Side-chain replacements in an antibody Fv modelled against ZapA

Target, the bacterial cell division protein ZapA: MRSFNLKILGTEVSFKSEADHDTVERAKTLVEERYETLYSPGMPISKEKLLTFLVLGLADDYLQTAEKLQALEERLQRLTMRVEGCTEDPAAPQE

Starting Fv: VH: QVQLQQSGPGLVKPSQTLSLTCAISGDSVSSSGVFWNWIRQSPSRGLEWLGRILYLGRWFNDYALSVKSRITINPDTSKNQFSLQLNSVTPEDTAVYYCARLEWRRDSASAIWGQGTLVTVSS VL: DIQMTQSPSSLSASVGDRVTITCRASQTVEKLLAWYQQKPGKAPKLLIYAATSLQSGVPSRFSGSGSGTDFTLTISSLQPEDFATYYCQQFYDGGTFGQGTKVEIK

The site comprised a ZapA loop, Tyr39 to Ser46, and nearby helical residues including Leu38, Lys49, Phe53, Asp60 and Asp61. Binder residues are marked HC (heavy chain) or LC (light chain) and numbered sequentially along each chain; unmarked residues are ZapA's. All structures, and the outcomes drawn from them, were computed rather than measured. Each design was built on, and compared with, the best so far, called the incumbent.

Design 1, HC p.Leu56Met in CDR-H2, ranked about level with the starting Fv. The leucine had packed against Leu38, and the longer, more flexible methionine reached Phe53 as well. The added hydrophobic contact brought no evident benefit, and the replacement was not kept.

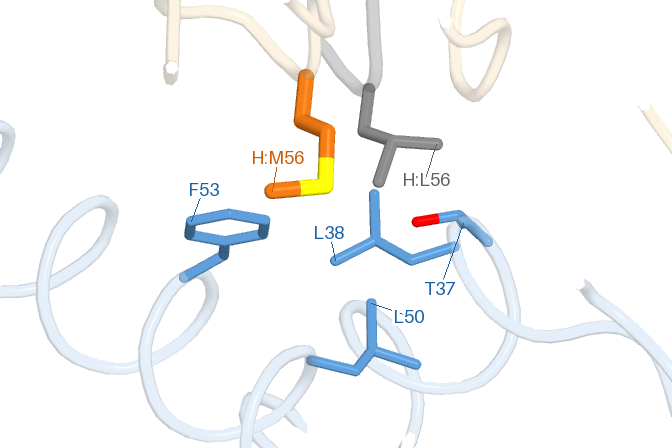
HC p.Leu56Met beside ZapA Leu38 and Phe53, with the old side chain gray, the new one orange and target residues blue. These views use one predicted model apiece and draw its polar contacts as dashes; some don't hold up in repeat predictions, and the text doesn't count them.

Design 2, LC p.Leu32Gly in CDR-L1, ranked lower. The leucine had rested on Ile45 and Ser46, and with glycine the complex could not be modelled confidently. Removing the side chain probably took away nonpolar support for that end of the target loop.

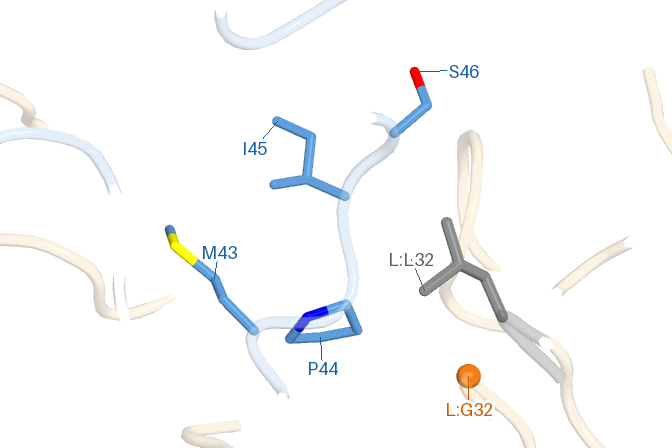
LC p.Leu32Gly beside ZapA Pro44, Ile45 and Ser46.

Design 3 combined HC p.Ser32Gln in CDR-H1 with HC p.Arg106Glu in CDR-H3, and its predicted affinity was higher. HC Gln32, like the serine, only grazed Thr37. HC Arg106 had hardly reached Pro41, whereas the glutamate formed a backbone-to-backbone hydrogen bond with it. HC Trp104 also gained a hydrogen bond to the Gly42 backbone while losing its packing on Met43. CDR-H3 may have settled better against the target loop, but neither replacement was tested alone. Both entered the incumbent.

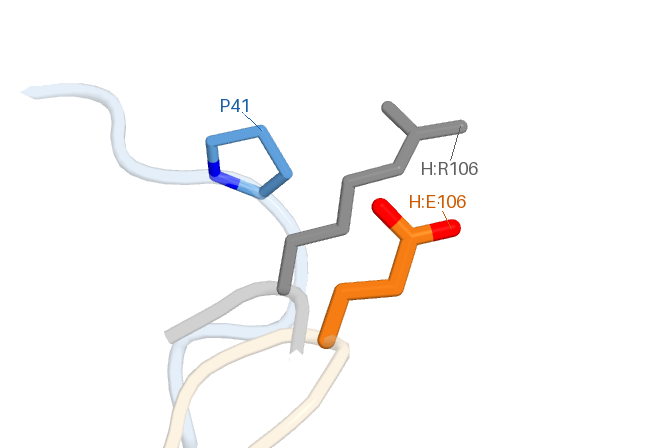
HC p.Arg106Glu beside ZapA Pro41.

With HC p.Arg58Tyr in CDR-H2, design 4 ranked lower. The arginine had formed salt bridges with Asp60 and Asp61, and the tyrosine variant gave no reliable pose. A neutral aromatic ring cannot supply the countercharge for this acidic patch, which likely explained the drop.

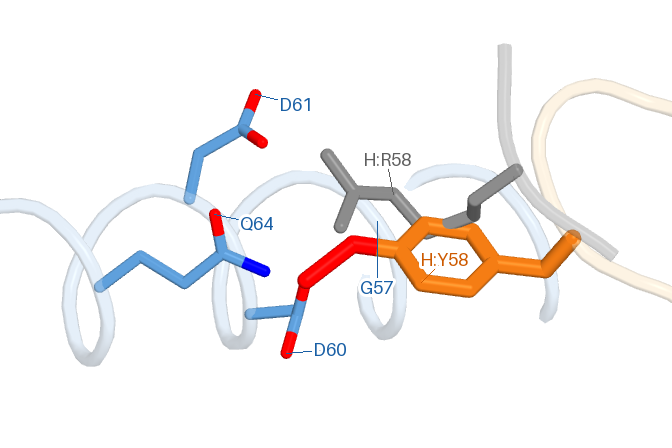
HC p.Arg58Tyr beside ZapA Asp60 and Asp61.

Design 5, HC p.Arg58Lys, had higher predicted affinity. Lysine preserved the salt bridges to both aspartates and also packed against Gly57 and Asp60 of ZapA. Its slimmer tip may have let the positive charge sit closer to the helix. This design became the incumbent.

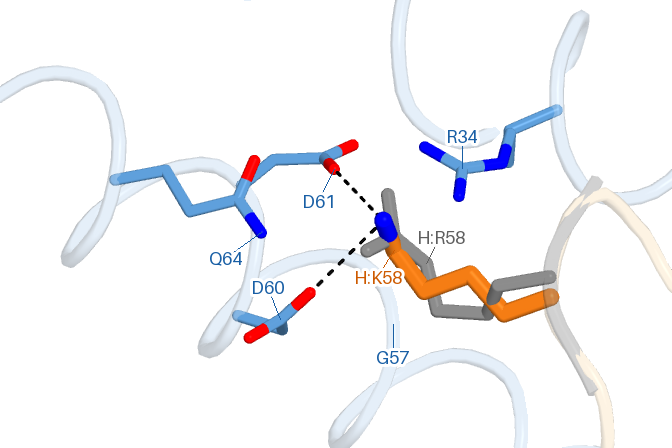
HC p.Arg58Lys beside ZapA Gly57, Asp60 and Asp61.

HC p.Leu54Met in CDR-H2 left the ranking of design 6 essentially unchanged. Both residues packed on Phe53, suggesting that either aliphatic side chain could cover the ring. The leucine stayed.

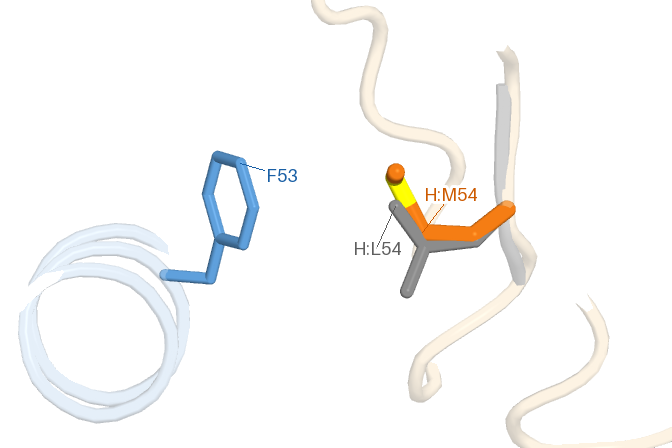
HC p.Leu54Met beside ZapA Phe53.

Design 7, pairing HC p.Lys58Gln with HC p.Arg105Trp in CDR-H3, ranked far lower. HC Lys58 had bridged Asp60 and Asp61, while HC Arg105 had only skimmed the stretch from Ser40 to Met43. No confident complex emerged for the pair. Loss of the positive charge facing the aspartates was a plausible cause, as in design 4, although the bulky tryptophan could have contributed.

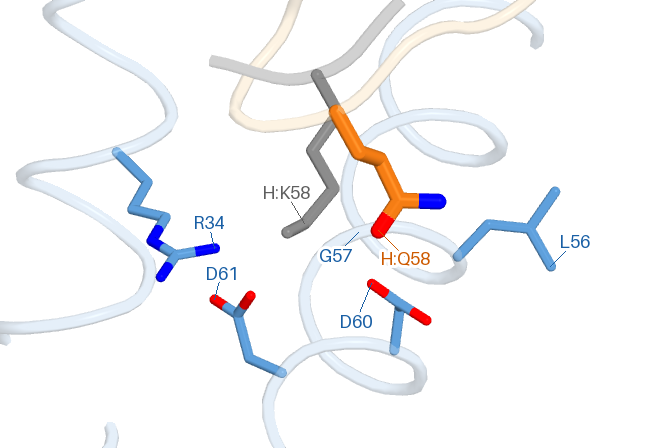
HC p.Lys58Gln beside ZapA Gly57, Asp60 and Asp61.

Predicted affinity was far lower for design 8, LC p.Phe91Ile in CDR-L3. The phenylalanine had packed on Pro44, and with isoleucine the binding pose became uncertain. Isoleucine is hydrophobic too, but it branches next to the backbone, and that shape may have fitted poorly against the proline.

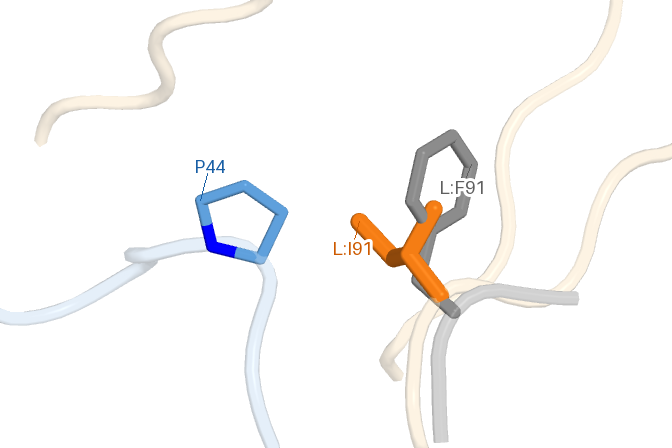
LC p.Phe91Ile beside ZapA Pro44.

Design 9 carried HC p.Gln32Leu and HC p.Phe35Trp, both in CDR-H1, and ranked lower. In the incumbent, HC Gln32 hydrogen-bonded to the Thr37 backbone; leucine, whose side chain cannot do so, packed on Thr37 and Leu38 instead. HC Phe35 had covered Met43, Pro44 and Ile45, whereas the larger tryptophan kept only Ile45 and reached Phe53. Either the missing hydrogen bond or the reduced cover of the loop could have been responsible.

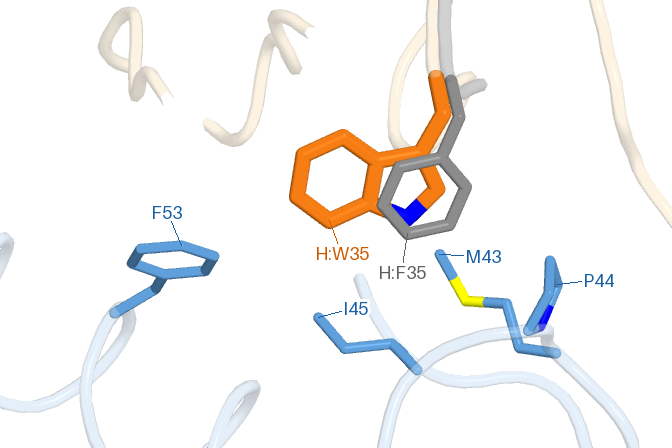
HC p.Phe35Trp beside ZapA Met43, Pro44, Ile45 and Phe53.

HC p.Leu102Ile in CDR-H3 and LC p.Phe91Tyr together placed design 10 far lower. HC Leu102 had lightly touched Pro44 and LC Phe91 had packed on it, but the new pair could not be placed with confidence. An added hydroxyl or a shifted branch point may have disturbed a close nonpolar fit around the proline; the two effects were not separable.

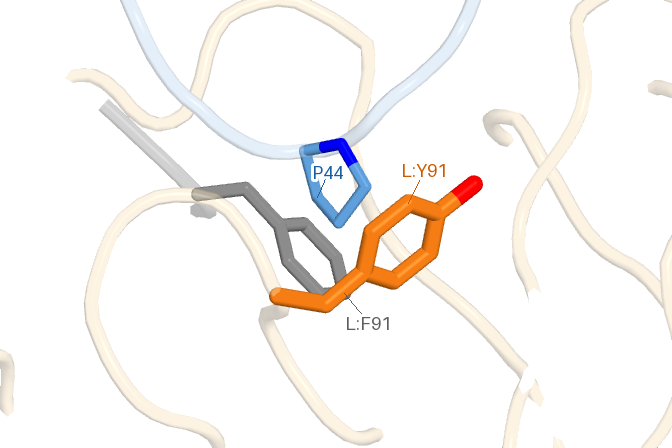
LC p.Phe91Tyr beside ZapA Pro44.

Design 11, HC p.Leu56Gly, ranked higher. The leucine had packed on Leu38 and Phe53 in the incumbent, while glycine merely brushed Thr37 and Leu38. The gains appeared elsewhere: HC Gln32 hydrogen-bonded to the Glu36 backbone and packed on Thr37, and HC Phe60 reached Leu38. Since methionine had made no difference here, removing bulk or freeing the backbone may have let neighboring residues approach the helix. The glycine was carried forward.

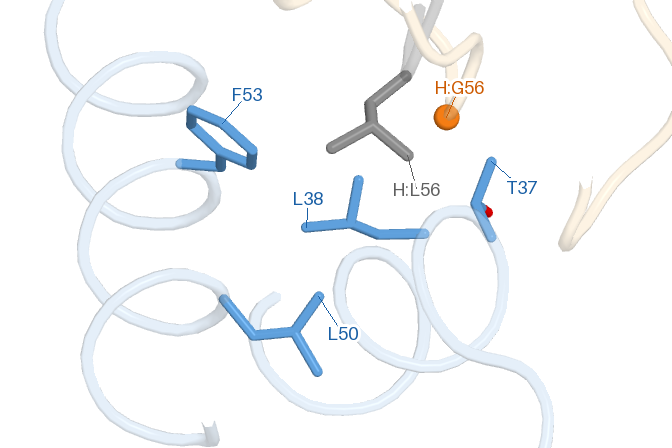
HC p.Leu56Gly beside ZapA Thr37, Leu38 and Phe53.

Predicted affinity was about the same for design 12, HC p.Gly57Gln in CDR-H2. Where glycine had scarcely met Thr37, glutamine packed on Arg34 and Thr37 and hydrogen-bonded to Arg34. These contacts may have been too peripheral to matter, and the incumbent stood.

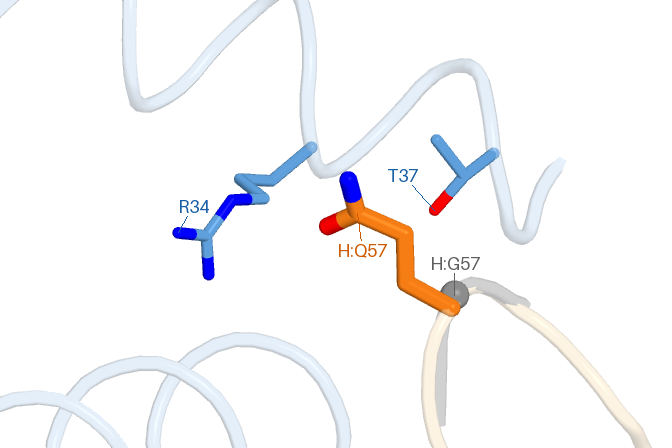
HC p.Gly57Gln beside ZapA Arg34 and Thr37.

Design 13 joined HC p.Arg52Tyr in CDR-H2 to LC p.Tyr92Trp in CDR-L3 and ranked higher. HC Arg52 had hydrogen-bonded to the Pro44 backbone; the tyrosine instead packed on Phe53, a natural partner for an aromatic ring. LC Trp92 retained the packing and backbone hydrogen bonding of LC Tyr92 at Ser46 and added a backbone-to-backbone bond there. LC Leu32 gained contact with Pro44, while HC Gln32 lost its packing on Thr37. The improvement could not be assigned to one replacement, and both joined the incumbent.

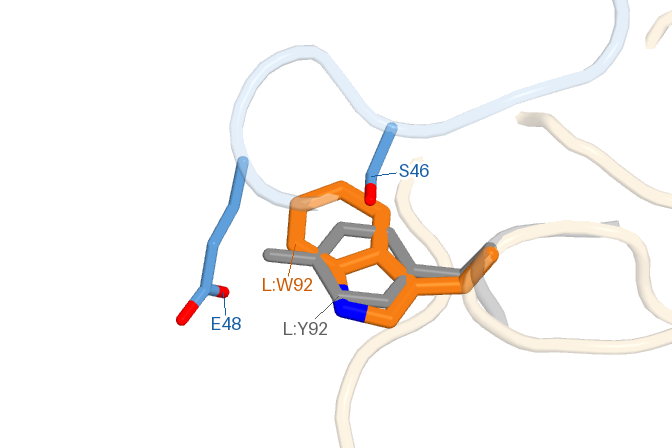
LC p.Tyr92Trp beside ZapA Ser46 and Glu48.

For design 14, HC p.Gly33Pro in CDR-H1 with HC p.Tyr52Leu, predicted affinity was far lower. HC Gly33 had lain lightly against Ser40 and Met43, and proline packed on these and on Leu38 and Tyr39. However, HC Leu52 held no stable contact where the tyrosine had met Phe53. HC Gln32 also lost its hydrogen bonds to the Glu36 and Tyr39 backbones, and HC Leu54 left Leu38. The missing ring, the rigid proline or both may have been at fault.

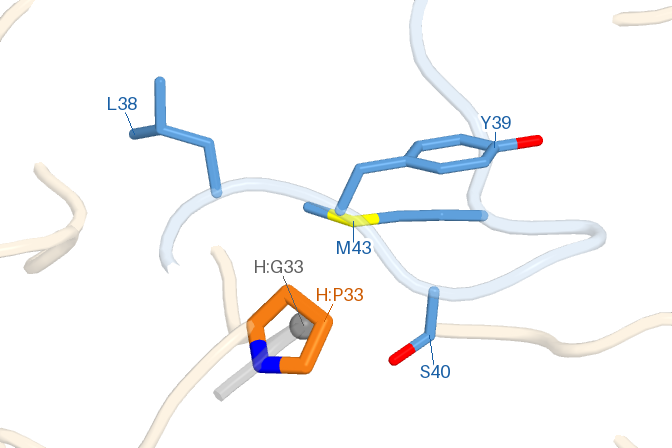
HC p.Gly33Pro beside ZapA Leu38, Tyr39, Ser40 and Met43.

Design 15, HC p.Leu54Pro with HC p.Arg105Tyr, ranked far lower. HC Leu54 had by then packed on Leu38, Met43 and Phe53, whereas proline made only slight contact with Leu38 and Phe53. HC Tyr105 packed on Pro41 and Gly42, which the arginine had just grazed. HC Phe35 shifted from Pro44 to Phe53, and HC Gln32 traded its backbone hydrogen bonds for packing on Thr37. Proline may have uncovered the hydrophobic patch and distorted CDR-H2, though it was not tested alone.

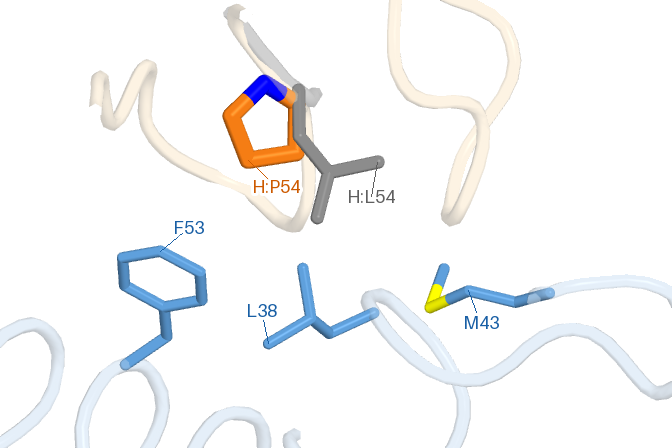
HC p.Leu54Pro beside ZapA Leu38, Met43 and Phe53.

HC p.Gly57Ala left design 16 about level with the incumbent. Alanine packed on Arg34 and Thr37, extending the glycine's faint contact, and HC Gln32 regained Thr37, but HC Lys58 came near the like charge of Arg34. As with glutamine, extra contact at this position gave no net advantage.

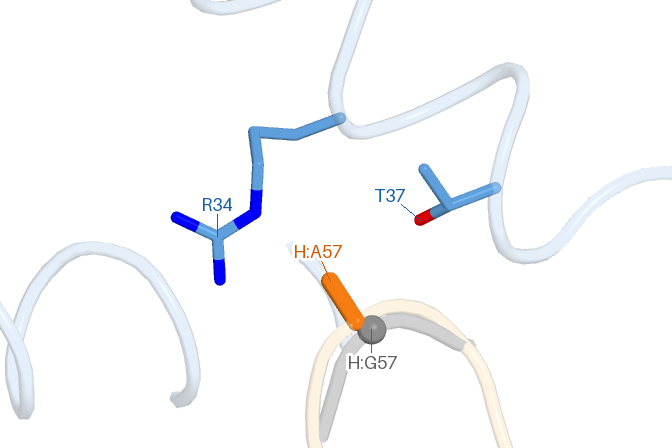
HC p.Gly57Ala beside ZapA Arg34 and Thr37.

Design 17 carried HC p.Gly33Leu with HC p.Tyr55Leu in CDR-H2, and predicted affinity was little changed. HC Leu33 packed from Leu38 to Ser40 and on Met43, well beyond the glycine's reach, while HC Leu55 lost the tyrosine's marginal contact with Thr37. HC Glu106 regained its backbone bond to Pro41, but HC Gln32 lost its bonds to Glu36 and Tyr39, and HC Leu54 left Leu38. Gains and losses may have cancelled. The same losses had occurred in design 14, so they alone seemed unlikely to explain that drop.

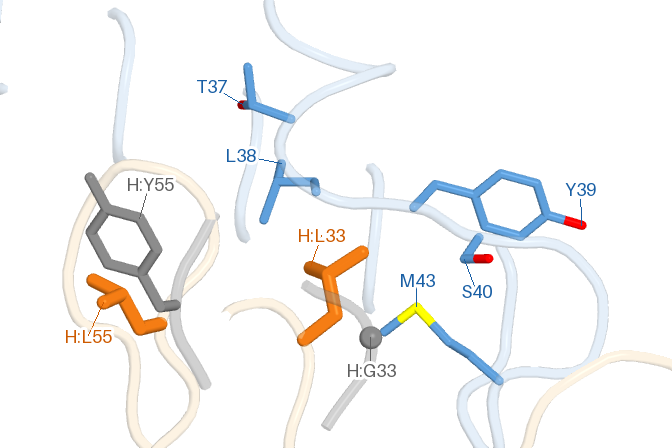
HC p.Gly33Leu and HC p.Tyr55Leu beside ZapA Thr37, Leu38, Tyr39, Ser40 and Met43.

Design 18, LC p.Phe91Leu, ranked about the same and was not adopted. Leucine packed on Pro44 as phenylalanine had, although HC Leu102 lost contact with Pro44 and LC Leu32 with Ser46. An aromatic ring therefore seemed dispensable. Leucine, like phenylalanine, branches farther from the backbone than isoleucine does, which may explain the contrast with design 8, though the incumbent had changed in between.

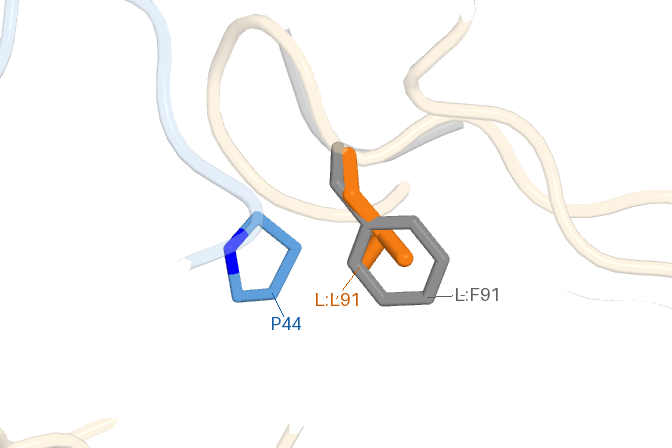
LC p.Phe91Leu beside ZapA Pro44.

Design 13 was the best overall, with a confidently modelled interface and far higher predicted affinity than the starting Fv. It carried HC p.Ser32Gln, p.Arg52Tyr, p.Leu56Gly, p.Arg58Lys and p.Arg106Glu, together with LC p.Tyr92Trp.

Final Fv: VH: QVQLQQSGPGLVKPSQTLSLTCAISGDSVSSQGVFWNWIRQSPSRGLEWLGYILYGGKWFNDYALSVKSRITINPDTSKNQFSLQLNSVTPEDTAVYYCARLEWREDSASAIWGQGTLVTVSS VL: DIQMTQSPSSLSASVGDRVTITCRASQTVEKLLAWYQQKPGKAPKLLIYAATSLQSGVPSRFSGSGSGTDFTLTISSLQPEDFATYYCQQFWDGGTFGQGTKVEIK

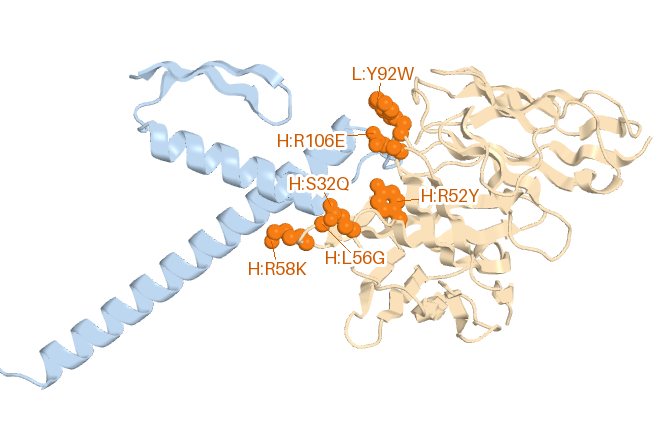
The whole final complex, with ZapA pale blue, the binder pale orange and side chains that differ from the start as orange spheres.

Overall, the predictions favored a close nonpolar fit around the ZapA loop at Pro44, supplied by HC Phe35, HC Leu102, HC Trp104, LC Leu32 and LC Phe91, with LC Trp92 holding Ser46. They favored aromatic and aliphatic cover of the Leu38 and Phe53 patch by HC Tyr52, HC Leu54 and HC Phe60, with glycine at HC position 56. Opposite Asp60 and Asp61 they called for a positive charge at HC position 58, preferably lysine. HC Asp62 and LC Asp93 paired with Lys49, though neither was varied, and HC Gln32 offered an amide to the target backbone.

The predictions disfavored neutral residues at HC position 58, glycine at LC position 32 and isoleucine at LC position 91. Tyrosine at LC position 91, tryptophan at HC position 35, leucine at HC position 52 and proline at HC position 33 or 54 also appeared in lower-ranking designs, but only alongside other replacements. Added contact alone, as at HC position 57, did not raise predicted affinity.